# Nanobody variants against acyl carrier protein

The nanobody covers a mostly helical surface of a eukaryotic acyl carrier protein, where exposed hydrophobic side chains lie among aspartates and glutamates. All structures and outcomes here come from a prediction model's assessment of the interface, with nothing measured in a lab.

Target: MQAVRAAVLKRMRVGVTAPWVQAPVVTNASRLFSAEAHGTYLDKHVVTDRVLSVVKKMQKVDSAKVTPNAHFQNDLGLDSLDTVEVVMAFEEEFAIEIPDADADKITSCADAIEYIASQPRAK

Starting nanobody: QLQLVESGGGLVQAGGSMRLSCAASRNIRKAIFGWHRQAPGKQRELVAKIASRFAKYADSVKGRFTISRDNTKNTVYLQMNSLKVEDTAVYYCAAKGPLSLDKYWGQGTQVTVSS

Modelled complex:
Amino acid sequence: MQAVRAAVLKRMRVGVTAPWVQAPVVTNASRLFSAEAHGTYLDKHVVTDRVLSVVKKMQKVDSAKVTPNAHFQNDLGLDSLDTVEVVMAFEEEFAIEIPDADADKITSCADAIEYIASQPRAK
Amino acid sequence: QLQLVESGGGLVQAGGSMRLSCAASRNIRKAIFGWHRQAPGKQRELVAKIASRFAKYADSVKGRFTISRDNTKNTVYLQMNSLKVEDTAVYYCAAKGPLSLDKYWGQGTQVTVSS
């Protein structure tokens, strides 16, 4: 492996790449390293509980209607500005930034849970 | 502690225009802002609210009032056009964080519209 790289690349940042890219093990270690350095994906059950807690804090919202599938507008009676406020609250709760394009797709508790659970930097 | 200072109120004739300013003492980039008013003998009511790039208005002021903000100056504005005598009130600036139940209030500024 090293010999092939040395023959092809000659510019010696041999960093060392072939053995250190050690196929599956390095890949697994890289995933673990990334998780330890910048956080890990939150458990979806934890995300669910925290999303519902945030939504229940909205003054307009009937807490009894807040379920994991509740639609912000149709089920909870939130208008477009209320939805923006909810998404801003999610950003603060989970310490992430949600781009406008993604925020526009978050129209329910389920949408929020799926999006936030997919964010490796969510805390 | 966040402090809000309103300015720009005063006396104006009906049909006139006025702009209120609300200066914040800290960077409040992620804050939700509102203008409220309280006419004599009435409850305080929301006039306009802004969160991110979206605004909402009371029906009584739609098309006449515009809320805006300048994040570089930490200032929120209320542009009031086509003023009516019934717009006479003390106007208050309010701010809160997205997760906070507590609002921070300014001291209020009097707007008086004469016929």

Numbering is sequential along each chain and follows no antibody scheme. At the start, Ile32 in the binder's CDR1 rests on target Glu85 and Met88. CDR2 covers target Leu81 and Val84 and pairs basic side chains with the surrounding acids, while Pro98 and Leu99 in CDR3 sit around target Ala89. Each step is built on and compared with the reference, the best design so far.

## K96R/L101E

With K96R/L101E, both in CDR3, predicted affinity rises sharply. Lys96 has no stable partner, whereas Arg96 forms a salt bridge with target Glu85, which binder Lys49 gives up. Leu101 only grazes target Lys57, and Glu101 makes no lasting contact. The arginine bridge is a plausible cause, though the two changes are not separated. This variant becomes the reference.

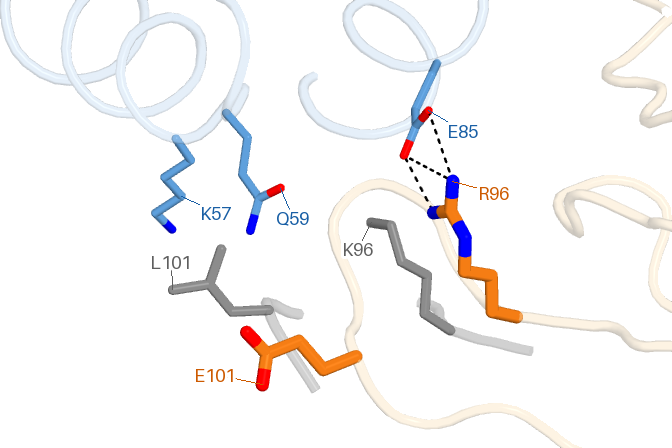
K96R/L101E near target Lys57, Gln59 and Glu85, with old side chains gray, new ones orange and target residues blue. These views use one predicted model apiece and draw its polar contacts as dashes; the text counts only contacts that most of the models share.

## K49H/A55V

The CDR2 pair K49H/A55V is far less likely to bind, by the model. In the reference, Lys49 lies against target Leu81 and Ala55 brushes it. The variant cannot be placed reliably on the target, so neither change can be singled out, and both are dropped.

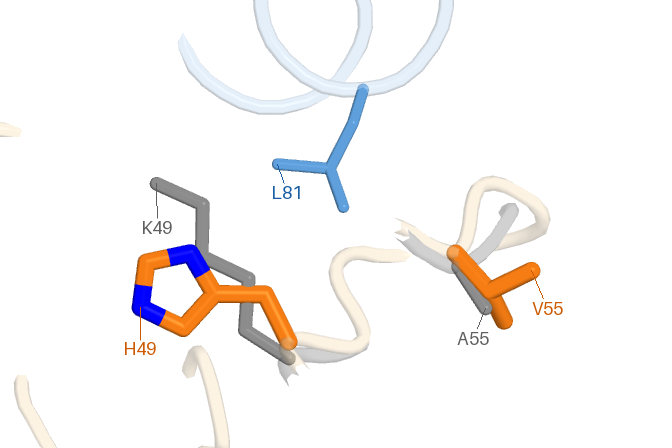
K49H/A55V laid onto the reference pose beside target Leu81.

## R29E/R96F

Predicted affinity falls steeply with R29E/R96F, and the reference stands. Position 29 in CDR1 holds no steady contact before or after. Phe96 cannot keep the salt bridge to target Glu85, and binder Leu99 also loses its hold on that glutamate. These losses probably matter, even with binder Lys49 bridging to it again, but added negative charge facing an acidic target may contribute.

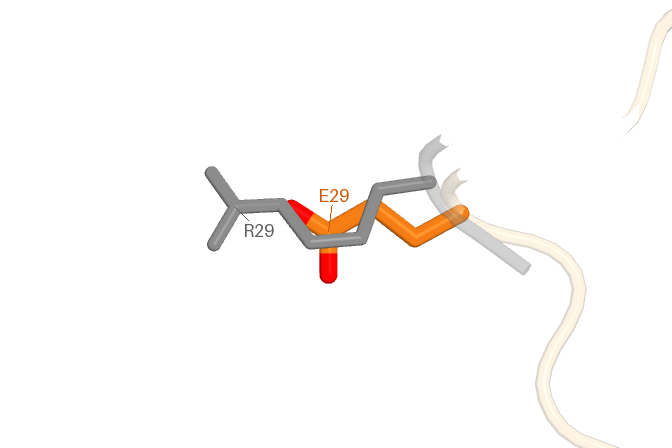
R29E, with no target residue near enough to draw.

## L99Y

L99Y in CDR3 makes binding much less likely, by the model. Leu99 contacts target Val54, Met58, Glu85 and Ala89, with a backbone hydrogen bond to Glu85. Tyrosine keeps only Val54 of these and meets target Lys57 and Glu92 instead. Its hydroxyl may be a poor match for this largely nonpolar patch. Leucine stays.

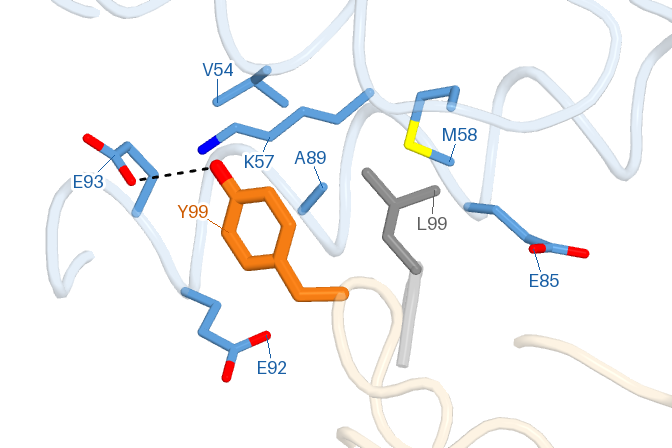
L99Y among target Val54, Lys57, Met58, Glu85, Ala89 and Glu92.

## L99K

L99K, at the same position, brings a large fall in predicted affinity and is discarded. The model finds no dependable arrangement for the complex. A likely reason is the cost of burying a charge where leucine meets target Val54, Met58 and Ala89.

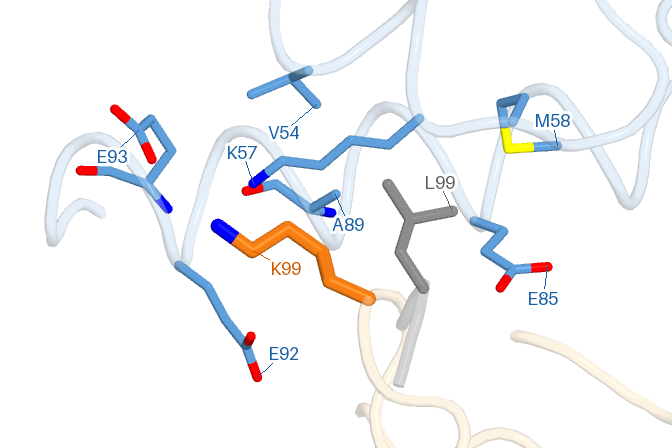
L99K superimposed on the reference pose, near target Val54, Met58, Glu85 and Ala89.

## I32V

I32V in CDR1 leaves predicted affinity about level. One carbon shorter, valine still touches target Glu85 but no longer reaches Met88, while binder Arg53 gains a salt bridge to target Asp100. A smaller aliphatic residue seems tolerable, but the reference keeps Ile32.

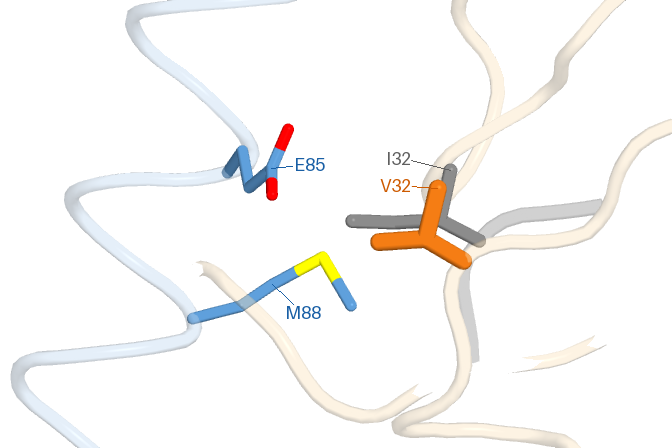
I32V beside target Glu85 and Met88.

## L99F

With L99F, the nanobody is about as likely to bind as the reference, by the model. Phenylalanine preserves leucine's contacts and backbone hydrogen bond, and adds target Lys57 and Val86. A ring evidently fits, which suggests that tyrosine's difficulty is its hydroxyl. Leu99 is retained.

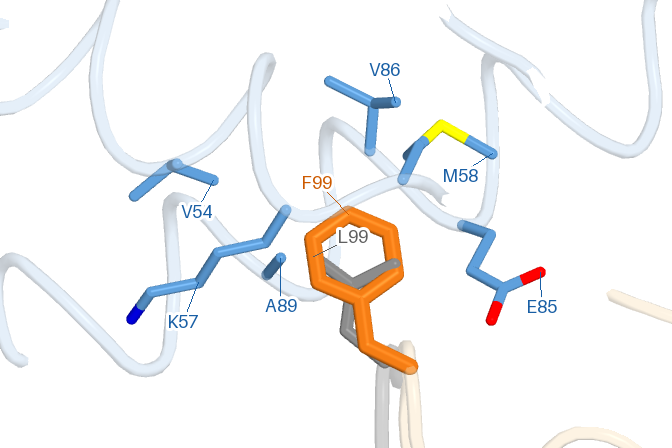
L99F among target Val54, Lys57, Met58, Glu85, Val86 and Ala89.

## I32H

After I32H, predicted affinity drops heavily. Isoleucine lies on target Glu85 and Met88, and the histidine variant has no convincing docked structure. Since valine is accepted, the polarity or shape of the imidazole ring is the probable obstacle. The reference is unchanged.

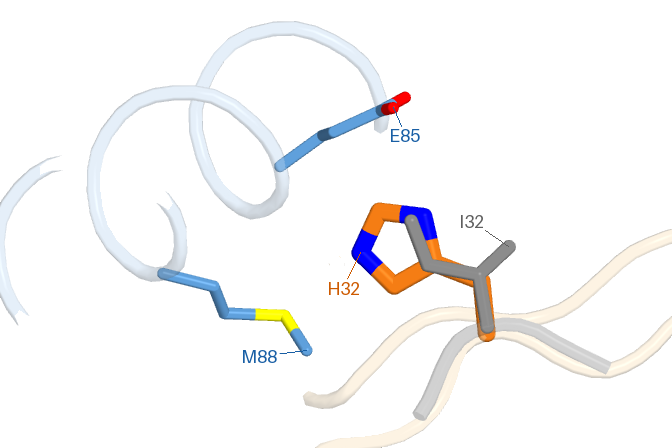
I32H overlaid on the reference pose, next to target Glu85 and Met88.

## A51F

A51F in CDR2 is much less likely to bind, by the model, and is set aside. Ala51 sits against target Leu81, and phenylalanine extends to Val84 and Met88 as well. The added contacts do not explain the decline, though the ring may crowd a closely fitting part of the interface.

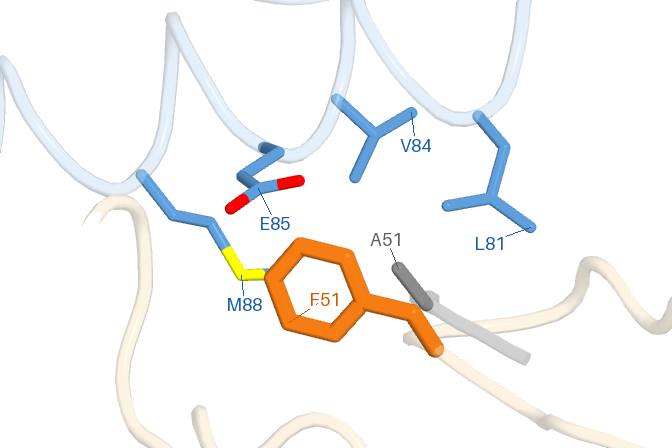
A51F with target Leu81, Val84, Glu85 and Met88.

## F54V

Predicted affinity rises with F54V in CDR2. Valine covers the same target residues as phenylalanine, Ser80, Leu81 and Val84, and binder Arg53 gains a salt bridge to target Asp100. The compact side chain may let the loop settle more comfortably. The change is carried forward.

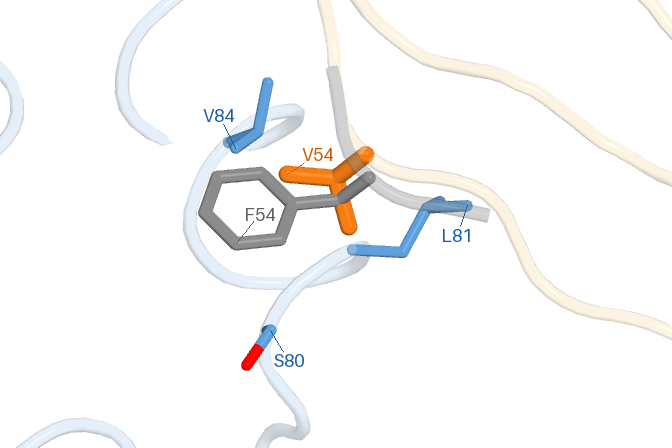
F54V against target Ser80, Leu81 and Val84.

## K49F

K49F lowers predicted affinity greatly, so lysine remains. Lys49 leans on target Leu81, but with phenylalanine the model cannot settle on a binding mode. Taken with K49H/A55V, this suggests that the site favors a flexible, positive side chain over a ring.

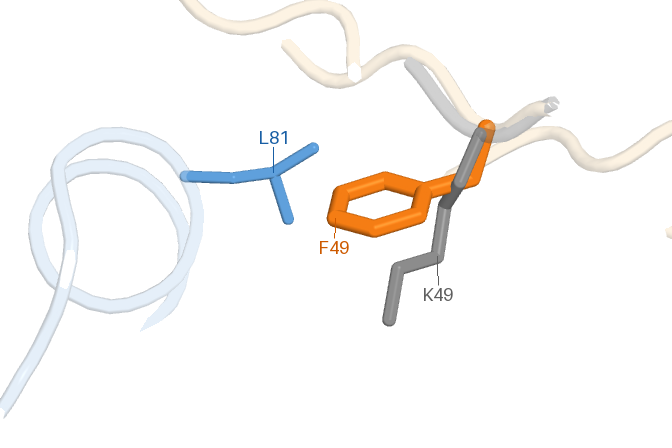
K49F placed on the reference pose by target Leu81.

## S52L/P98K

Combining changes in CDR2 and CDR3, S52L/P98K makes the nanobody far less likely to bind, by the model. Ser52 only skims target Val84 and Asp100, while Pro98 rests on target Met88 and Ala89. Losing the proline's packing is a plausible cause, but the variant's placement is uncertain and the changes come together. Neither is kept.

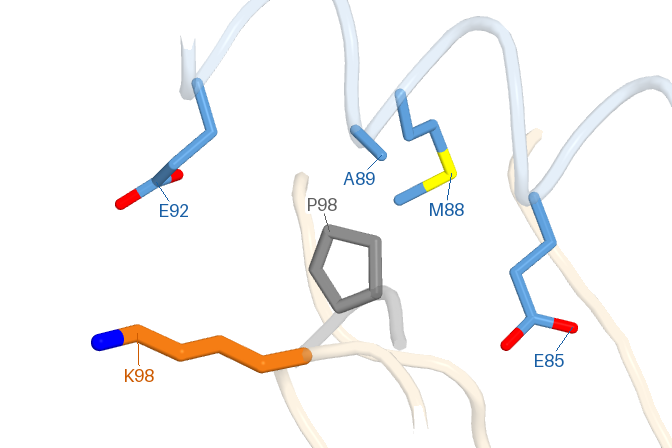
P98K near target Glu85, Met88, Ala89 and Glu92.

## K30L

K30L in CDR1 has little effect on predicted affinity. Lysine makes only glancing contact with target Met88 and Glu97, whereas leucine packs against target Met88 and Glu91. The extra packing brings no clear benefit, and Lys30 stays.

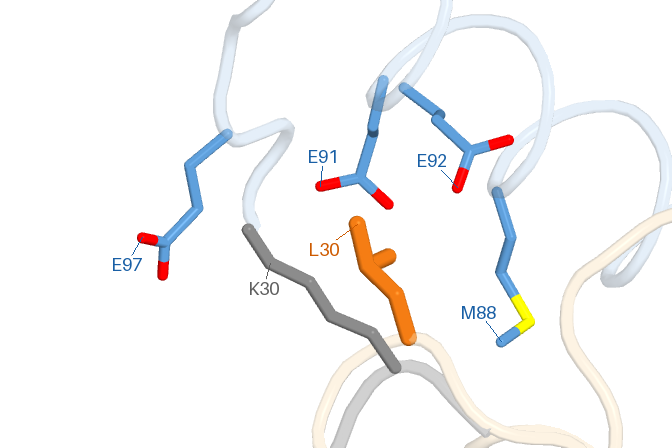
K30L with target Met88, Glu91, Glu92 and Glu97.

## S52R

S52R makes binding more likely, by the model. Where serine hardly reaches the target, arginine stretches across its Val84 and Met88, forms salt bridges with its Glu91 and Asp100, and hydrogen bonds to the backbone of its Ile98. A long chain with a positive tip appears well suited to a hydrophobic patch rimmed by acids. Arg52 joins the reference.

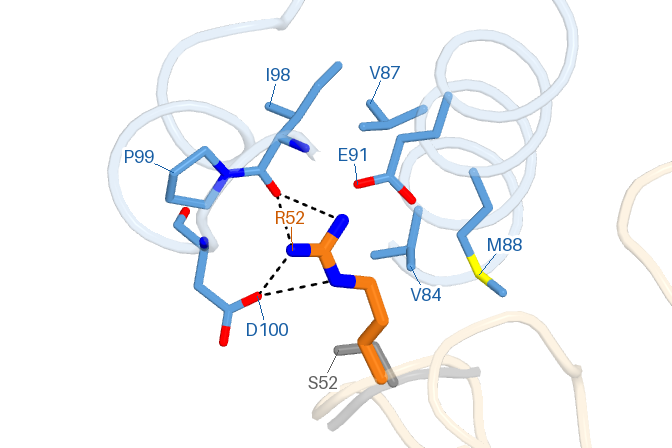
S52R among target Val84, Met88, Glu91, Ile98 and Asp100.

## F33M

Predicted affinity holds roughly steady with F33M in CDR1. Neither side chain makes lasting contact with the target, which fits the neutral result. The reference keeps Phe33.

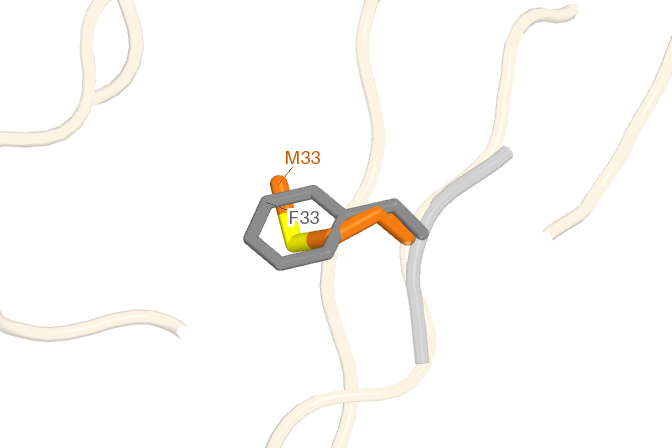
F33M, with no target residue within drawing range.

## A31Y

A31Y in CDR1 raises predicted affinity and enters the reference. Alanine and tyrosine both merely graze target Met88, and binder Arg52 loses its links to target Ile98 and Asp100. The contacts do not account for the gain.

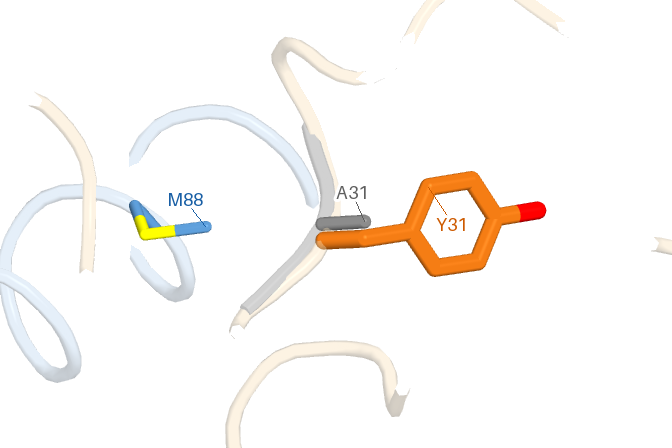
A31Y beside target Met88.

## P98D

By the model, P98D in CDR3 is far less likely to bind. Proline lies on target Met88, Ala89 and Glu92. Aspartate holds none of these, and binder Leu99 loses its backbone hydrogen bond to target Glu85. Salt bridges regained by binder Lys49 and Arg52 do not compensate. As the variant with lysine here also fares poorly, proline's nonpolar ring and rigidity may matter more than charge repulsion alone. Pro98 stays.

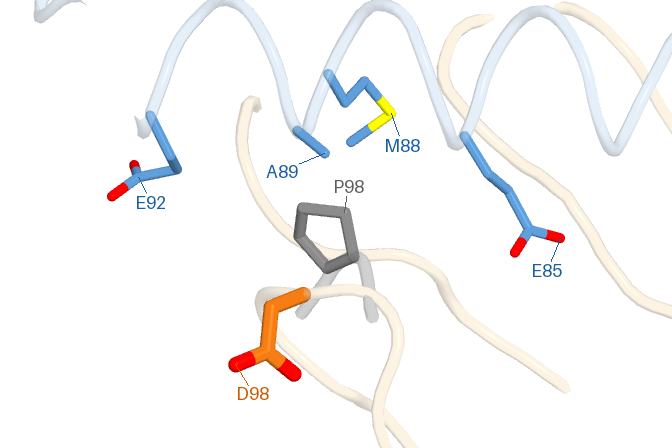
P98D facing target Glu85, Met88, Ala89 and Glu92.

## A51R

With A51R, predicted affinity falls a long way, and the change is not adopted. Ala51 fits against target Leu81 and Val84, and the arginine variant yields no trustworthy complex. Two bulky residues of different chemistry both do badly here, which points to limited room.

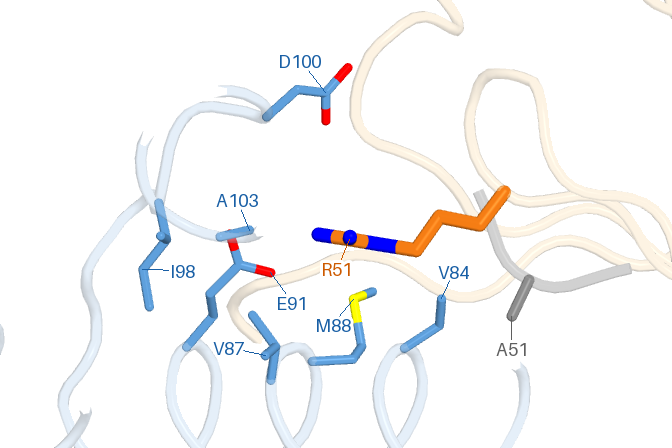
A51R with target Val84, Met88, Glu91, Ile98 and Asp100.

## The resulting design

The best design carries A31Y/S52R/F54V/K96R/L101E. Its modelled interface is confident, and its predicted affinity is far above that of the start.

Final nanobody: QLQLVESGGGLVQAGGSMRLSCAASRNIRKYIFGWHRQAPGKQRELVAKIARRVAKYADSVKGRFTISRDNTKNTVYLQMNSLKVEDTAVYYCAARGPLSEDKYWGQGTQVTVSS

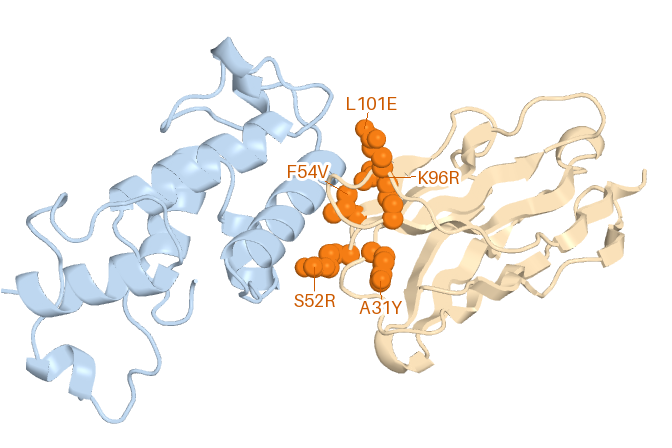
The whole final complex, with the target pale blue, the binder pale orange and side chains that differ from the start as orange spheres.

## What this target wants from a binder

The predictions favor close nonpolar packing along the target helix that bears Leu81, Val84, Met88 and Ala89. On the binder, that means a small Ala51, a compact Val54, isoleucine or valine at 32, proline at 98, and leucine or phenylalanine at 99, with its backbone hydrogen bond to target Glu85.

Around this core, they favor long, basic side chains. Binder Arg52 lies across the hydrophobic patch to reach target Glu91, and binder Arg96 pairs with target Glu85, although no step isolates its effect. The binder's Arg29, Arg53 and Lys56 meet further acids, and its Lys49 rests on target Leu81. Tyrosine is preferred to alanine at binder position 31, for reasons that remain unclear.

The predictions argue against bulk at binder position 51, rings at 49, histidine at 32, charge at 98 or 99, and tyrosine at 99. Extra contact alone is a poor guide, since a larger side chain can touch more of the target while predicted affinity stays level or falls.